Designing a nanobody against a Halobacteriales cupin domain

An arginine on a loop marks this site on the target, a cupin type-2 domain-containing protein from Halobacteriales. With a lysine and another arginine it forms a positively charged patch, near strands bearing leucine and isoleucine. Every structure and outcome described here is a computational prediction, and none has been measured at the bench.

Target sequence: MSDTEFPGTERADLDADGAGRTRLFGGEPKTIQLSLDAGESIPAHTHPGRDIVFYLRSGAVDLTLGDETLSLSPGEVVRFDGDQDISPAATADSEALLVLAESSE

Starting nanobody: DVQLVESGGGLVQPGGSLRLSCAASGFTFSDYTMGWFRQAPGKEREFIGAIDSEGSDAYYAVSEKGRFTISRDNSKNTLYLQMNSLRPEDTAVYYCAAGKDGLLLWMILEDYDYWGQGTLVTVSS

Predicted complex (target, then binder):
Amino acid sequence: MSDTEFPGTERADLDADGAGRTRLFGGEPKTIQLSLDAGESIPAHTHPGRDIVFYLRSGAVDLTLGDETLSLSPGEVVRFDGDQDISPAATADSEALLVLAESSE
Amino acid sequence: DVQLVESGGGLVQPGGSLRLSCAASGFTFSDYTMGWFRQAPGKEREFIGAIDSEGSDAYYAVSEKGRFTISRDNSKNTLYLQMNSLRPEDTAVYYCAAGKDGLLLWMILEDYDYWGQGTLVTVSS
């Protein structure tokens, strides 16, 4: 199996299925599509050992990181440490893309 | 038949440590996110934490504050919970659960397809 057109390359279409909280690819880095309805939130949790990139594609999300809350608009990207209290809360129907990478430190 | 069997529960003194195991069979273990939950008498079952199918991303409820560590060994089809600095409030029946990989943040009971029968942990002097 040496003749694949793009060996080691995976593709996903974020518009094809935006429902729920879906992991897009196997392996590293972890790449996740997150859909939240208005008023929906993910309870506070931690991801030790991860650096997280959160890209808001559409909607509006209040992202709580520890004691701080960031109000995100579409097009904004935030990078943060996974070893803290994390809770995204949608104030409108929202779509986000998350990348969870192994922490460099 | 799918089976999840917890073991390693017992009586432990406050400040002590305990390691729980969850032996899985009847499904492709490496395709599943695995979670730990607990239920104290008279309380609702609560999320402790979960680990993805490769064992590379573990995430935890804030209430645990670094006392518990989840790991898995896919070659042995086994999930583990290491519990340190145990307190009387940790007394509960501990359950493992399996949810099909592809959803983020299996923190809700309804996201899990399979459940173990539980193992009792008692923290008392």
């Amino acid at each position: 199996m040496s003749d694949t057109e793009f060996p080691g390359t995976e593709r996903a279409d974020l518009d094809a299925d935006g429902a729920g909280r879906t992991r897009l690819f196997g392996g590293e880095p972890k790449t996740i599509q997150l859909s939240l309805d208005a008023g929906e939130s993910i309870p506070a949790h931690t991801h030790p050992g991860r650096d997280i990139v959160f890209y808001l594609r559409s909607g509006a999300v209040d992202l709580t990181l520890g004691d701080e809350t960031l109000s995100l608009s579409p097009g904004e990207v935030v990078r943060f440490d996974g070893d803290q209290d994390i809770s995204p809360a949608a104030t409108a129907d929202s779509e986000a893309l998350l990348v969870l990478a192994e922490s460099s430190e | 038949d799918v089976q999840l069997v917890e073991s390693g529960g017992g009586l432990v003194q406050p400040g002590g440590s305990l390691r729980l195991s969850c032996a899985a069979s009847g499904f492709t273990f490496s395709d599943y996110t695995m979670g730990w939950f607990r239920q104290a008498p008279g309380k609702e079952r609560e999320f402790i934490g979960a680990i993805d199918s490769e064992g590379s991303d573990a995430y935890y409820a804030v209430s645990e504050k670094g006392r518990f560590t989840i790991s898995r060994d896919n070659s042995k089809n086994t999930l583990y919970l290491q519990m340190n600095s145990l307190r009387p409030e940790d007394t509960a029946v501990y359950y493992c659960a399996a949810g099909k990989d592809g959803l983020l943040l299996w923190m809700i009971l309804e996201d899990y397809d399979y459940w173990g029968q539980g193992t009792l942990v008692t923290v008392s002097s």

Numbering runs sequentially along each chain and follows no antibody scheme. The binder's CDR2 loop faces the charged patch, pairing Asp52 and Glu54 with target Arg23 and Lys30, and Asp57 with target Arg50. Its CDR3 loop adds another salt bridge and nonpolar packing. All substitutions are in the binder, and each mutant is compared with the reference, the best design so far.

The first mutant changes Asp101 to Tyr and Leu104 to Ile, and predicted affinity decreases sharply. In the reference, Asp101 forms a salt bridge with target Arg23, while Leu104 rests against target Arg21 and Ile32. Lost charge or altered branching could be responsible, but the mutant cannot be placed reliably on the target.

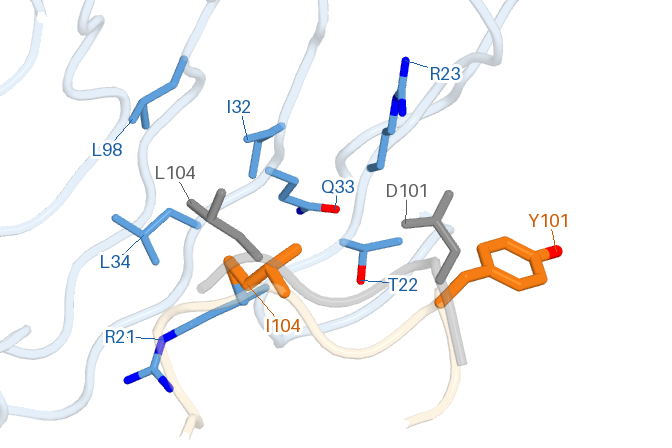
Asp101 to Tyr and Leu104 to Ile near target Arg21, Arg23 and Ile32, with old side chains gray, new ones orange and target residues blue. Each close-up shows one of several predicted models, with close polar atoms joined by dashes; the text goes by what most predictions agree on, which may be fewer bonds.

Glu54 to Ile with Ser56 to Gly gives a large predicted loss. Besides its salt bridges, Glu54 hydrogen-bonds to the backbone of target Gly27, and Ser56 bonds to target Glu28 and Lys30. No dependable pose emerges, plausibly because neither replacement has a polar side chain.

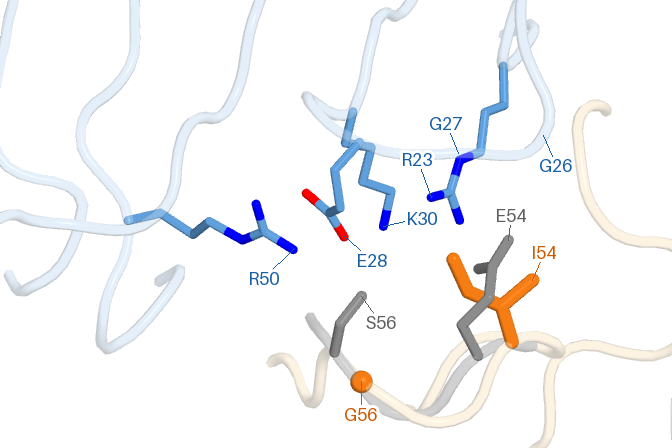
Glu54 to Ile and Ser56 to Gly beside target Arg23, Gly27, Glu28 and Lys30.

Combining Ser56 to Asn with Asp111 to Asn, the next mutant greatly underperforms in silico. Its placement is uncertain. Since Asp111 has no steady target contact, suspicion falls on position 56, where an amide may not fit the hydrogen bonds of serine's compact hydroxyl.

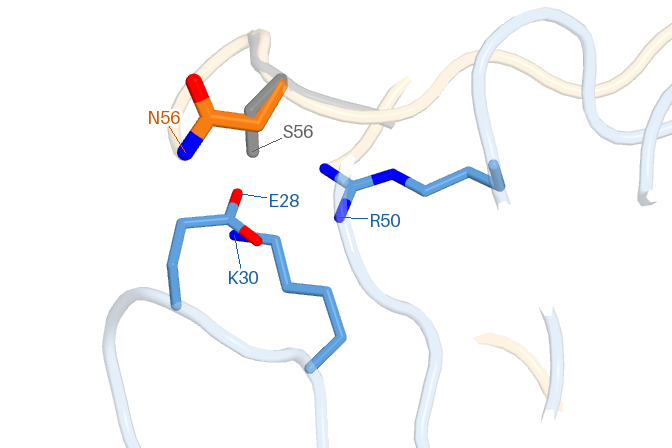
Ser56 to Asn, laid onto the earlier design's pose, with target Glu28, Lys30 and Arg50.

With Asp57 to Tyr and Gly102 to Gln, predicted affinity decreases. Asp57 normally hydrogen-bonds to target His47 and pairs with target Arg50, while Gly102 bonds backbone to backbone with target Arg23. The substitutions add bulk and remove a charge, but without a reliable pose their effects remain conjecture.

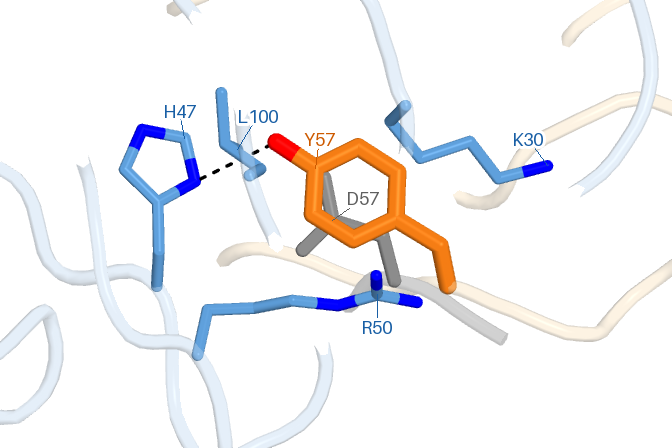
Asp57 to Tyr among target Lys30, His47 and Arg50.

Gly102 to Asn and Met107 to Trp together bring a large predicted loss. The flexible methionine lies against target Pro43 and His45, where a rigid indole may be hard to accommodate. The mutant has no trustworthy pose, and either substitution could be at fault.

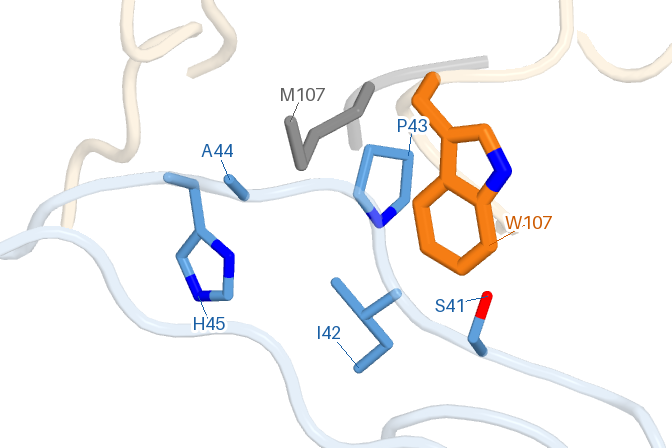
Met107 to Trp beside target Ile42, Pro43 and His45.

The mutant carrying Leu103 to His and Leu104 to Trp outperforms the reference in silico. Position 103 only grazes target Arg21, before and after. Position 104 changes more: leucine touches target Arg21 and Ile32, whereas tryptophan reaches target Gly20, Arg21, Leu34 and Ile42 and gains a backbone hydrogen bond with that arginine. The larger ring probably helps by covering more nonpolar surface. Both substitutions are carried forward.

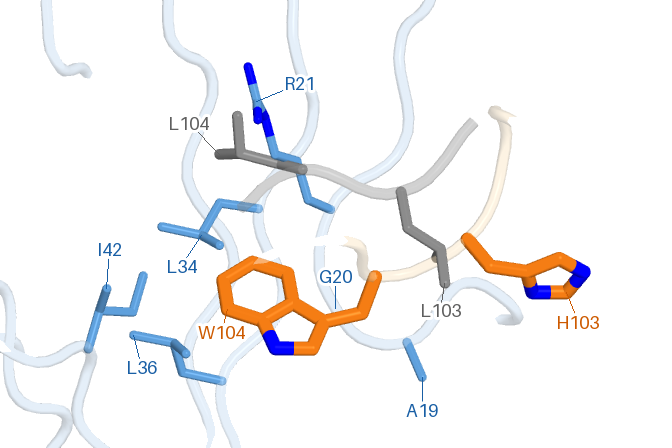
Leu103 to His and Leu104 to Trp near target Gly20, Arg21, Leu34 and Ile42, with the old binder laid onto the new pose.

Leu105 to Pro with Leu109 to Ser yields a predicted gain. Leu105 scarcely meets target Arg21, but proline settles against target Ile42 and may also stiffen CDR3. Position 109 makes no steady contact in either form, and Glu54 loses its bond to target Gly27. This mutant becomes the reference, with Trp104 now lying against target Arg21, Ile32, Leu34, Leu98 and Leu100.

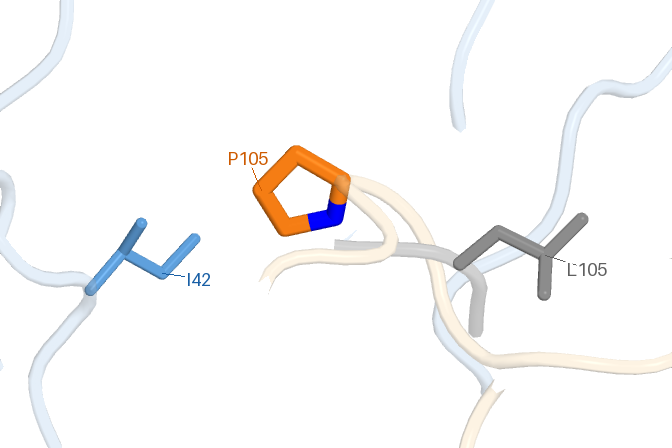
Leu105 to Pro beside target Ile42, with the old binder laid onto the new pose.

Next come Asp52 to Tyr and Ser56 to Asp, and predicted affinity decreases steeply. The first removes the carboxylate that pairs with target Arg23 and Lys30. The second puts one where serine bonds to target Glu28, inviting repulsion. Both explanations are inferences, since the mutant finds no convincing pose.

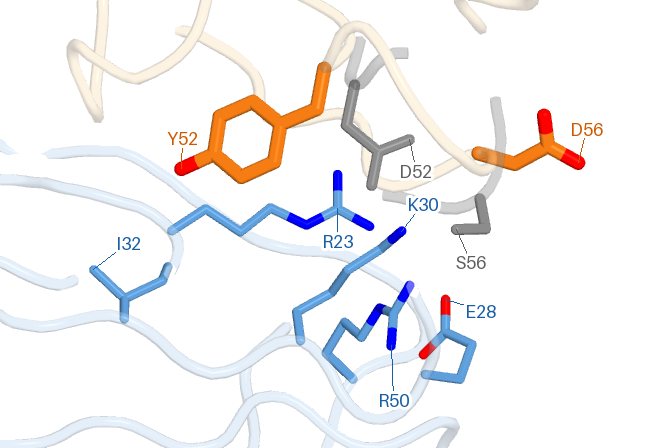
Asp52 to Tyr and Ser56 to Asp with target Arg23, Glu28, Lys30 and Arg50.

Asp52 to Gln paired with Ser53 to Glu underperforms in silico by a wide margin. Ser53 only brushes target Arg23, and an acid there apparently cannot stand in for the salt bridges of Asp52. The pose is unresolved, but the result suggests that the exact location of the charge matters.

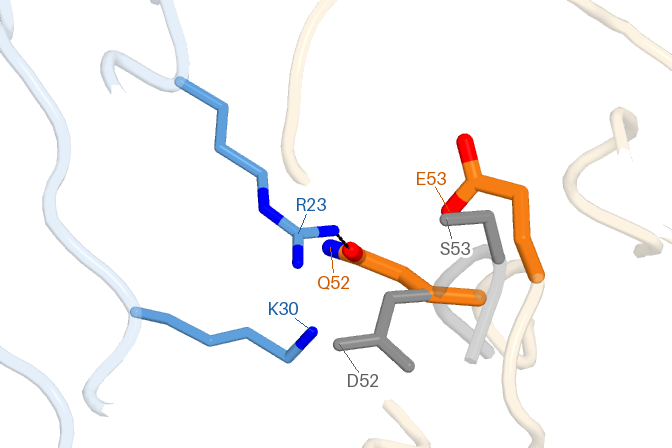
Asp52 to Gln and Ser53 to Glu near target Arg23 and Lys30.

Changing Asp52 to Tyr and Asp57 to Leu produces a large predicted loss. These acids serve target Arg23, Lys30, His47 and Arg50, and the mutant cannot be positioned with confidence. Largely nonpolar replacements probably leave the charged patch without suitable partners.

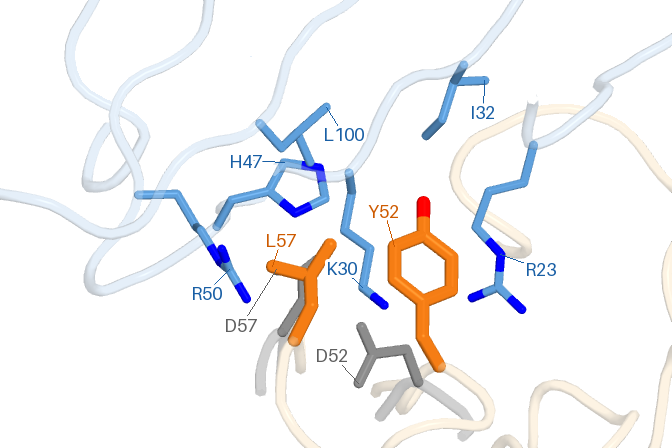
Asp52 to Tyr and Asp57 to Leu facing target Arg23, Lys30, His47 and Arg50.

For Glu54 to Leu with Pro105 to Tyr, predicted affinity decreases. Leucine gives up the salt bridges to target Arg23 and Lys30 and merely skims that region. Tyrosine keeps the contact with target Ile42 and adds target Arg21. Elsewhere, binder Asp57 pairs with target Lys30, but binder Asp52 approaches the like-charged target Glu28. The added contacts seem insufficient to offset what is lost.

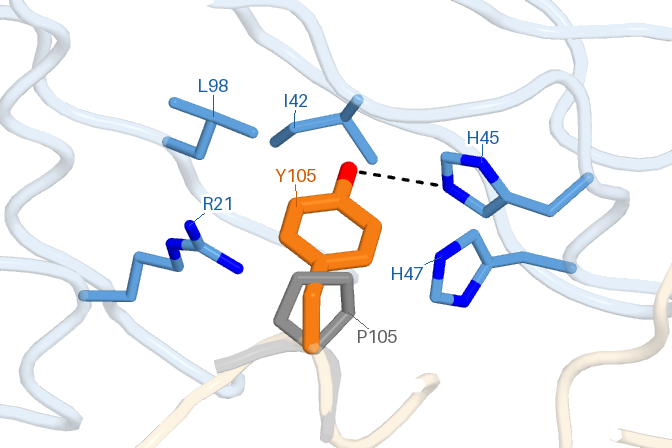
Pro105 to Tyr near target Arg21, Ile42 and His45.

Glu54 to Gln with His103 to Arg leaves predicted affinity essentially unchanged. Glutamine holds no steady contact where glutamate had salt bridges, and binder Lys65 loses its bridge to target Asp85. Arginine gains one with target Glu40, though it lies against the like-charged target Arg21. Gains and losses may cancel, and the reference stays.

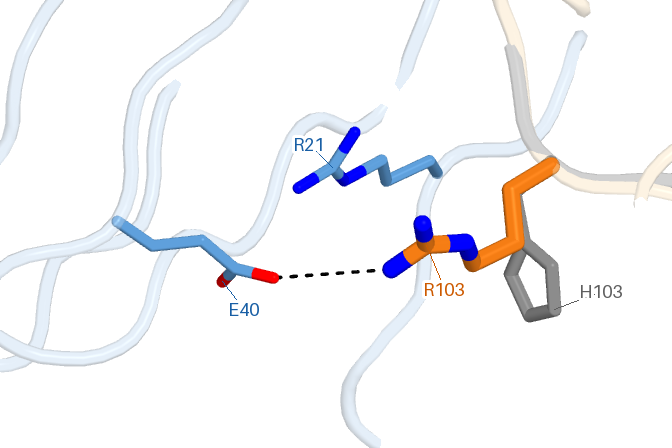
His103 to Arg with target Arg21 and Glu40.

The mutant with Glu54 to Asp and Trp104 to Tyr underperforms in silico. The shorter acid retains target Lys30 but lets go of target Arg23. Tyrosine still touches target Arg21 and Ile32 but misses target Leu34, Leu98 and Leu100. Both substitutions look conservative, yet each appears to sacrifice reach.

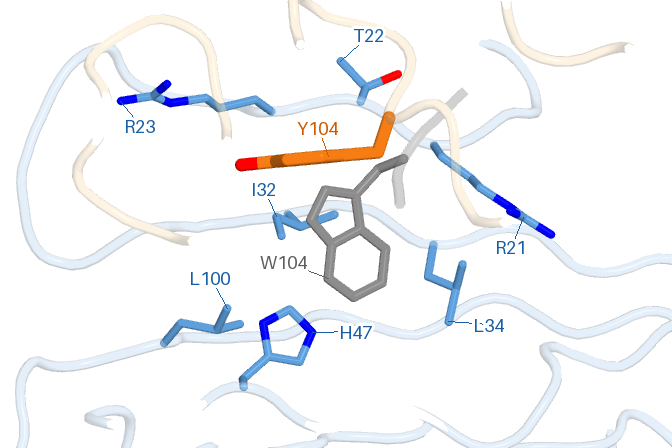
Trp104 to Tyr among target Arg21, Ile32, Leu34 and Leu100.

Glu54 to Asp, this time with Tyr112 to Phe, results in a predicted loss. Here aspartate pairs with target Arg23 and misses target Lys30. Position 112 has no steady contact either way, so the shortened acid is the likelier cause, although an indirect effect of phenylalanine is possible.

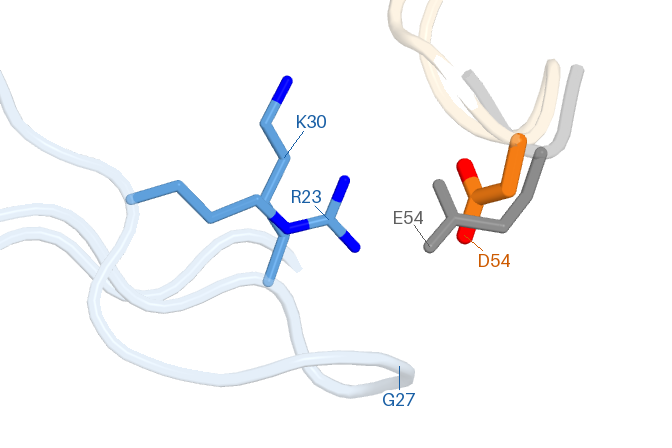
Glu54 to Asp beside target Arg23, Gly27 and Lys30.

After Gly99 to Ala and Trp104 to Leu, predicted affinity decreases. Position 99 makes no lasting contact in either form. Leucine touches target Arg21, Arg23 and Ile32 but none of the target leucines that tryptophan covers, and Pro105 slips off target Ile42. This supports the case for a large ring at 104.

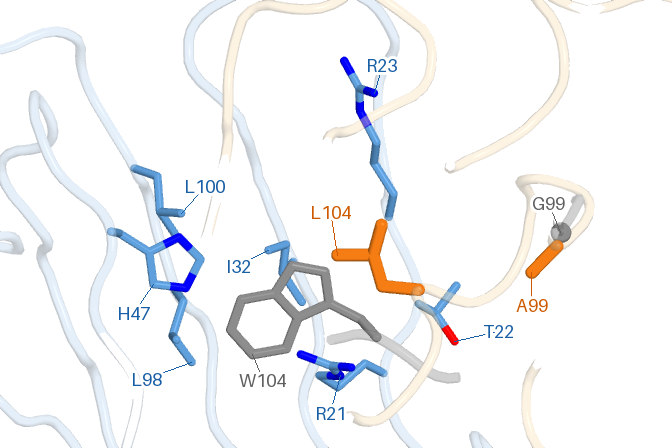
Gly99 to Ala and Trp104 to Leu with target Arg21, Ile32, Leu98 and Leu100.

With Gly102 to Arg and Trp106 to Pro, predicted affinity increases. Their own contacts do not explain why: position 102 goes from grazing target Arg21 to grazing target Thr22, and position 106 has no steady contact before or after. Elsewhere, Asp57 replaces Glu54 as a partner of target Lys30, Glu54 regains target Gly27, and Ser56 and Trp104 each give up hydrogen bonding to a target residue. A change in loop shape is one possibility. Both substitutions are kept.

This last mutant is the best design overall and far outperforms the starting nanobody in silico. It carries Gly102 to Arg, Leu103 to His, Leu104 to Trp, Leu105 to Pro, Trp106 to Pro and Leu109 to Ser.

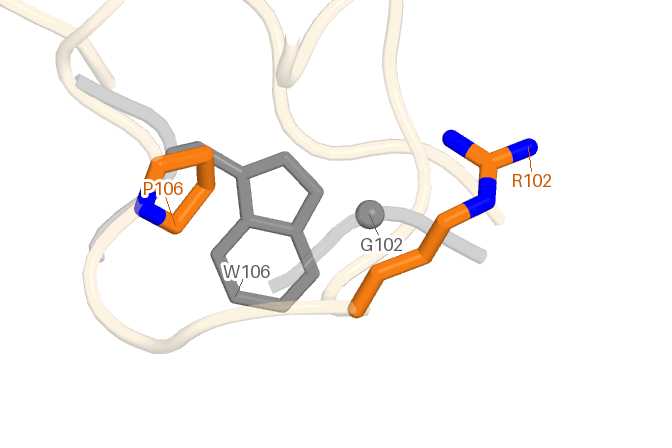
Gly102 to Arg and Trp106 to Pro, with no target residue close enough to be drawn.

Final nanobody: DVQLVESGGGLVQPGGSLRLSCAASGFTFSDYTMGWFRQAPGKEREFIGAIDSEGSDAYYAVSEKGRFTISRDNSKNTLYLQMNSLRPEDTAVYYCAAGKDRHWPPMISEDYDYWGQGTLVTVSS

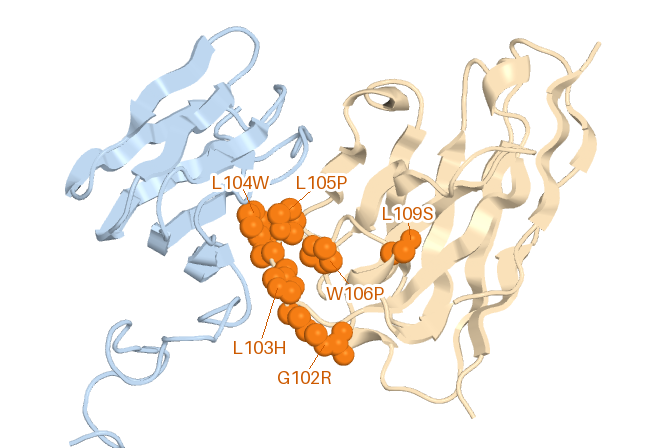
The final complex, with the target pale blue, the binder pale orange and side chains that differ from the start as orange spheres.

Against this target, the predictions favor an acidic, polar CDR2. Binder Asp52, Glu54 and Asp57 between them meet target Arg23, Lys30 and His47, while the small Ser56 bonds to target Glu28. Glutamate appears to suit position 54 better than the shorter aspartate. Binder Tyr59, Tyr60 and Val62 also line the target loop from Ala44 to Pro48, though their importance is untested.

In CDR3, the predictions favor a large aromatic side chain at 104, where tryptophan covers target Ile32, His47, Leu98 and Leu100. Beside it, Pro105 and Met107 supply nonpolar packing around target Ile42, Pro43 and His45. Because substitutions come in pairs, these individual preferences remain inferences. The changes to avoid, as modelled, are nonpolar replacements for the CDR2 acids, moving the charge away from 52, replacing Ser56 and shrinking Trp104.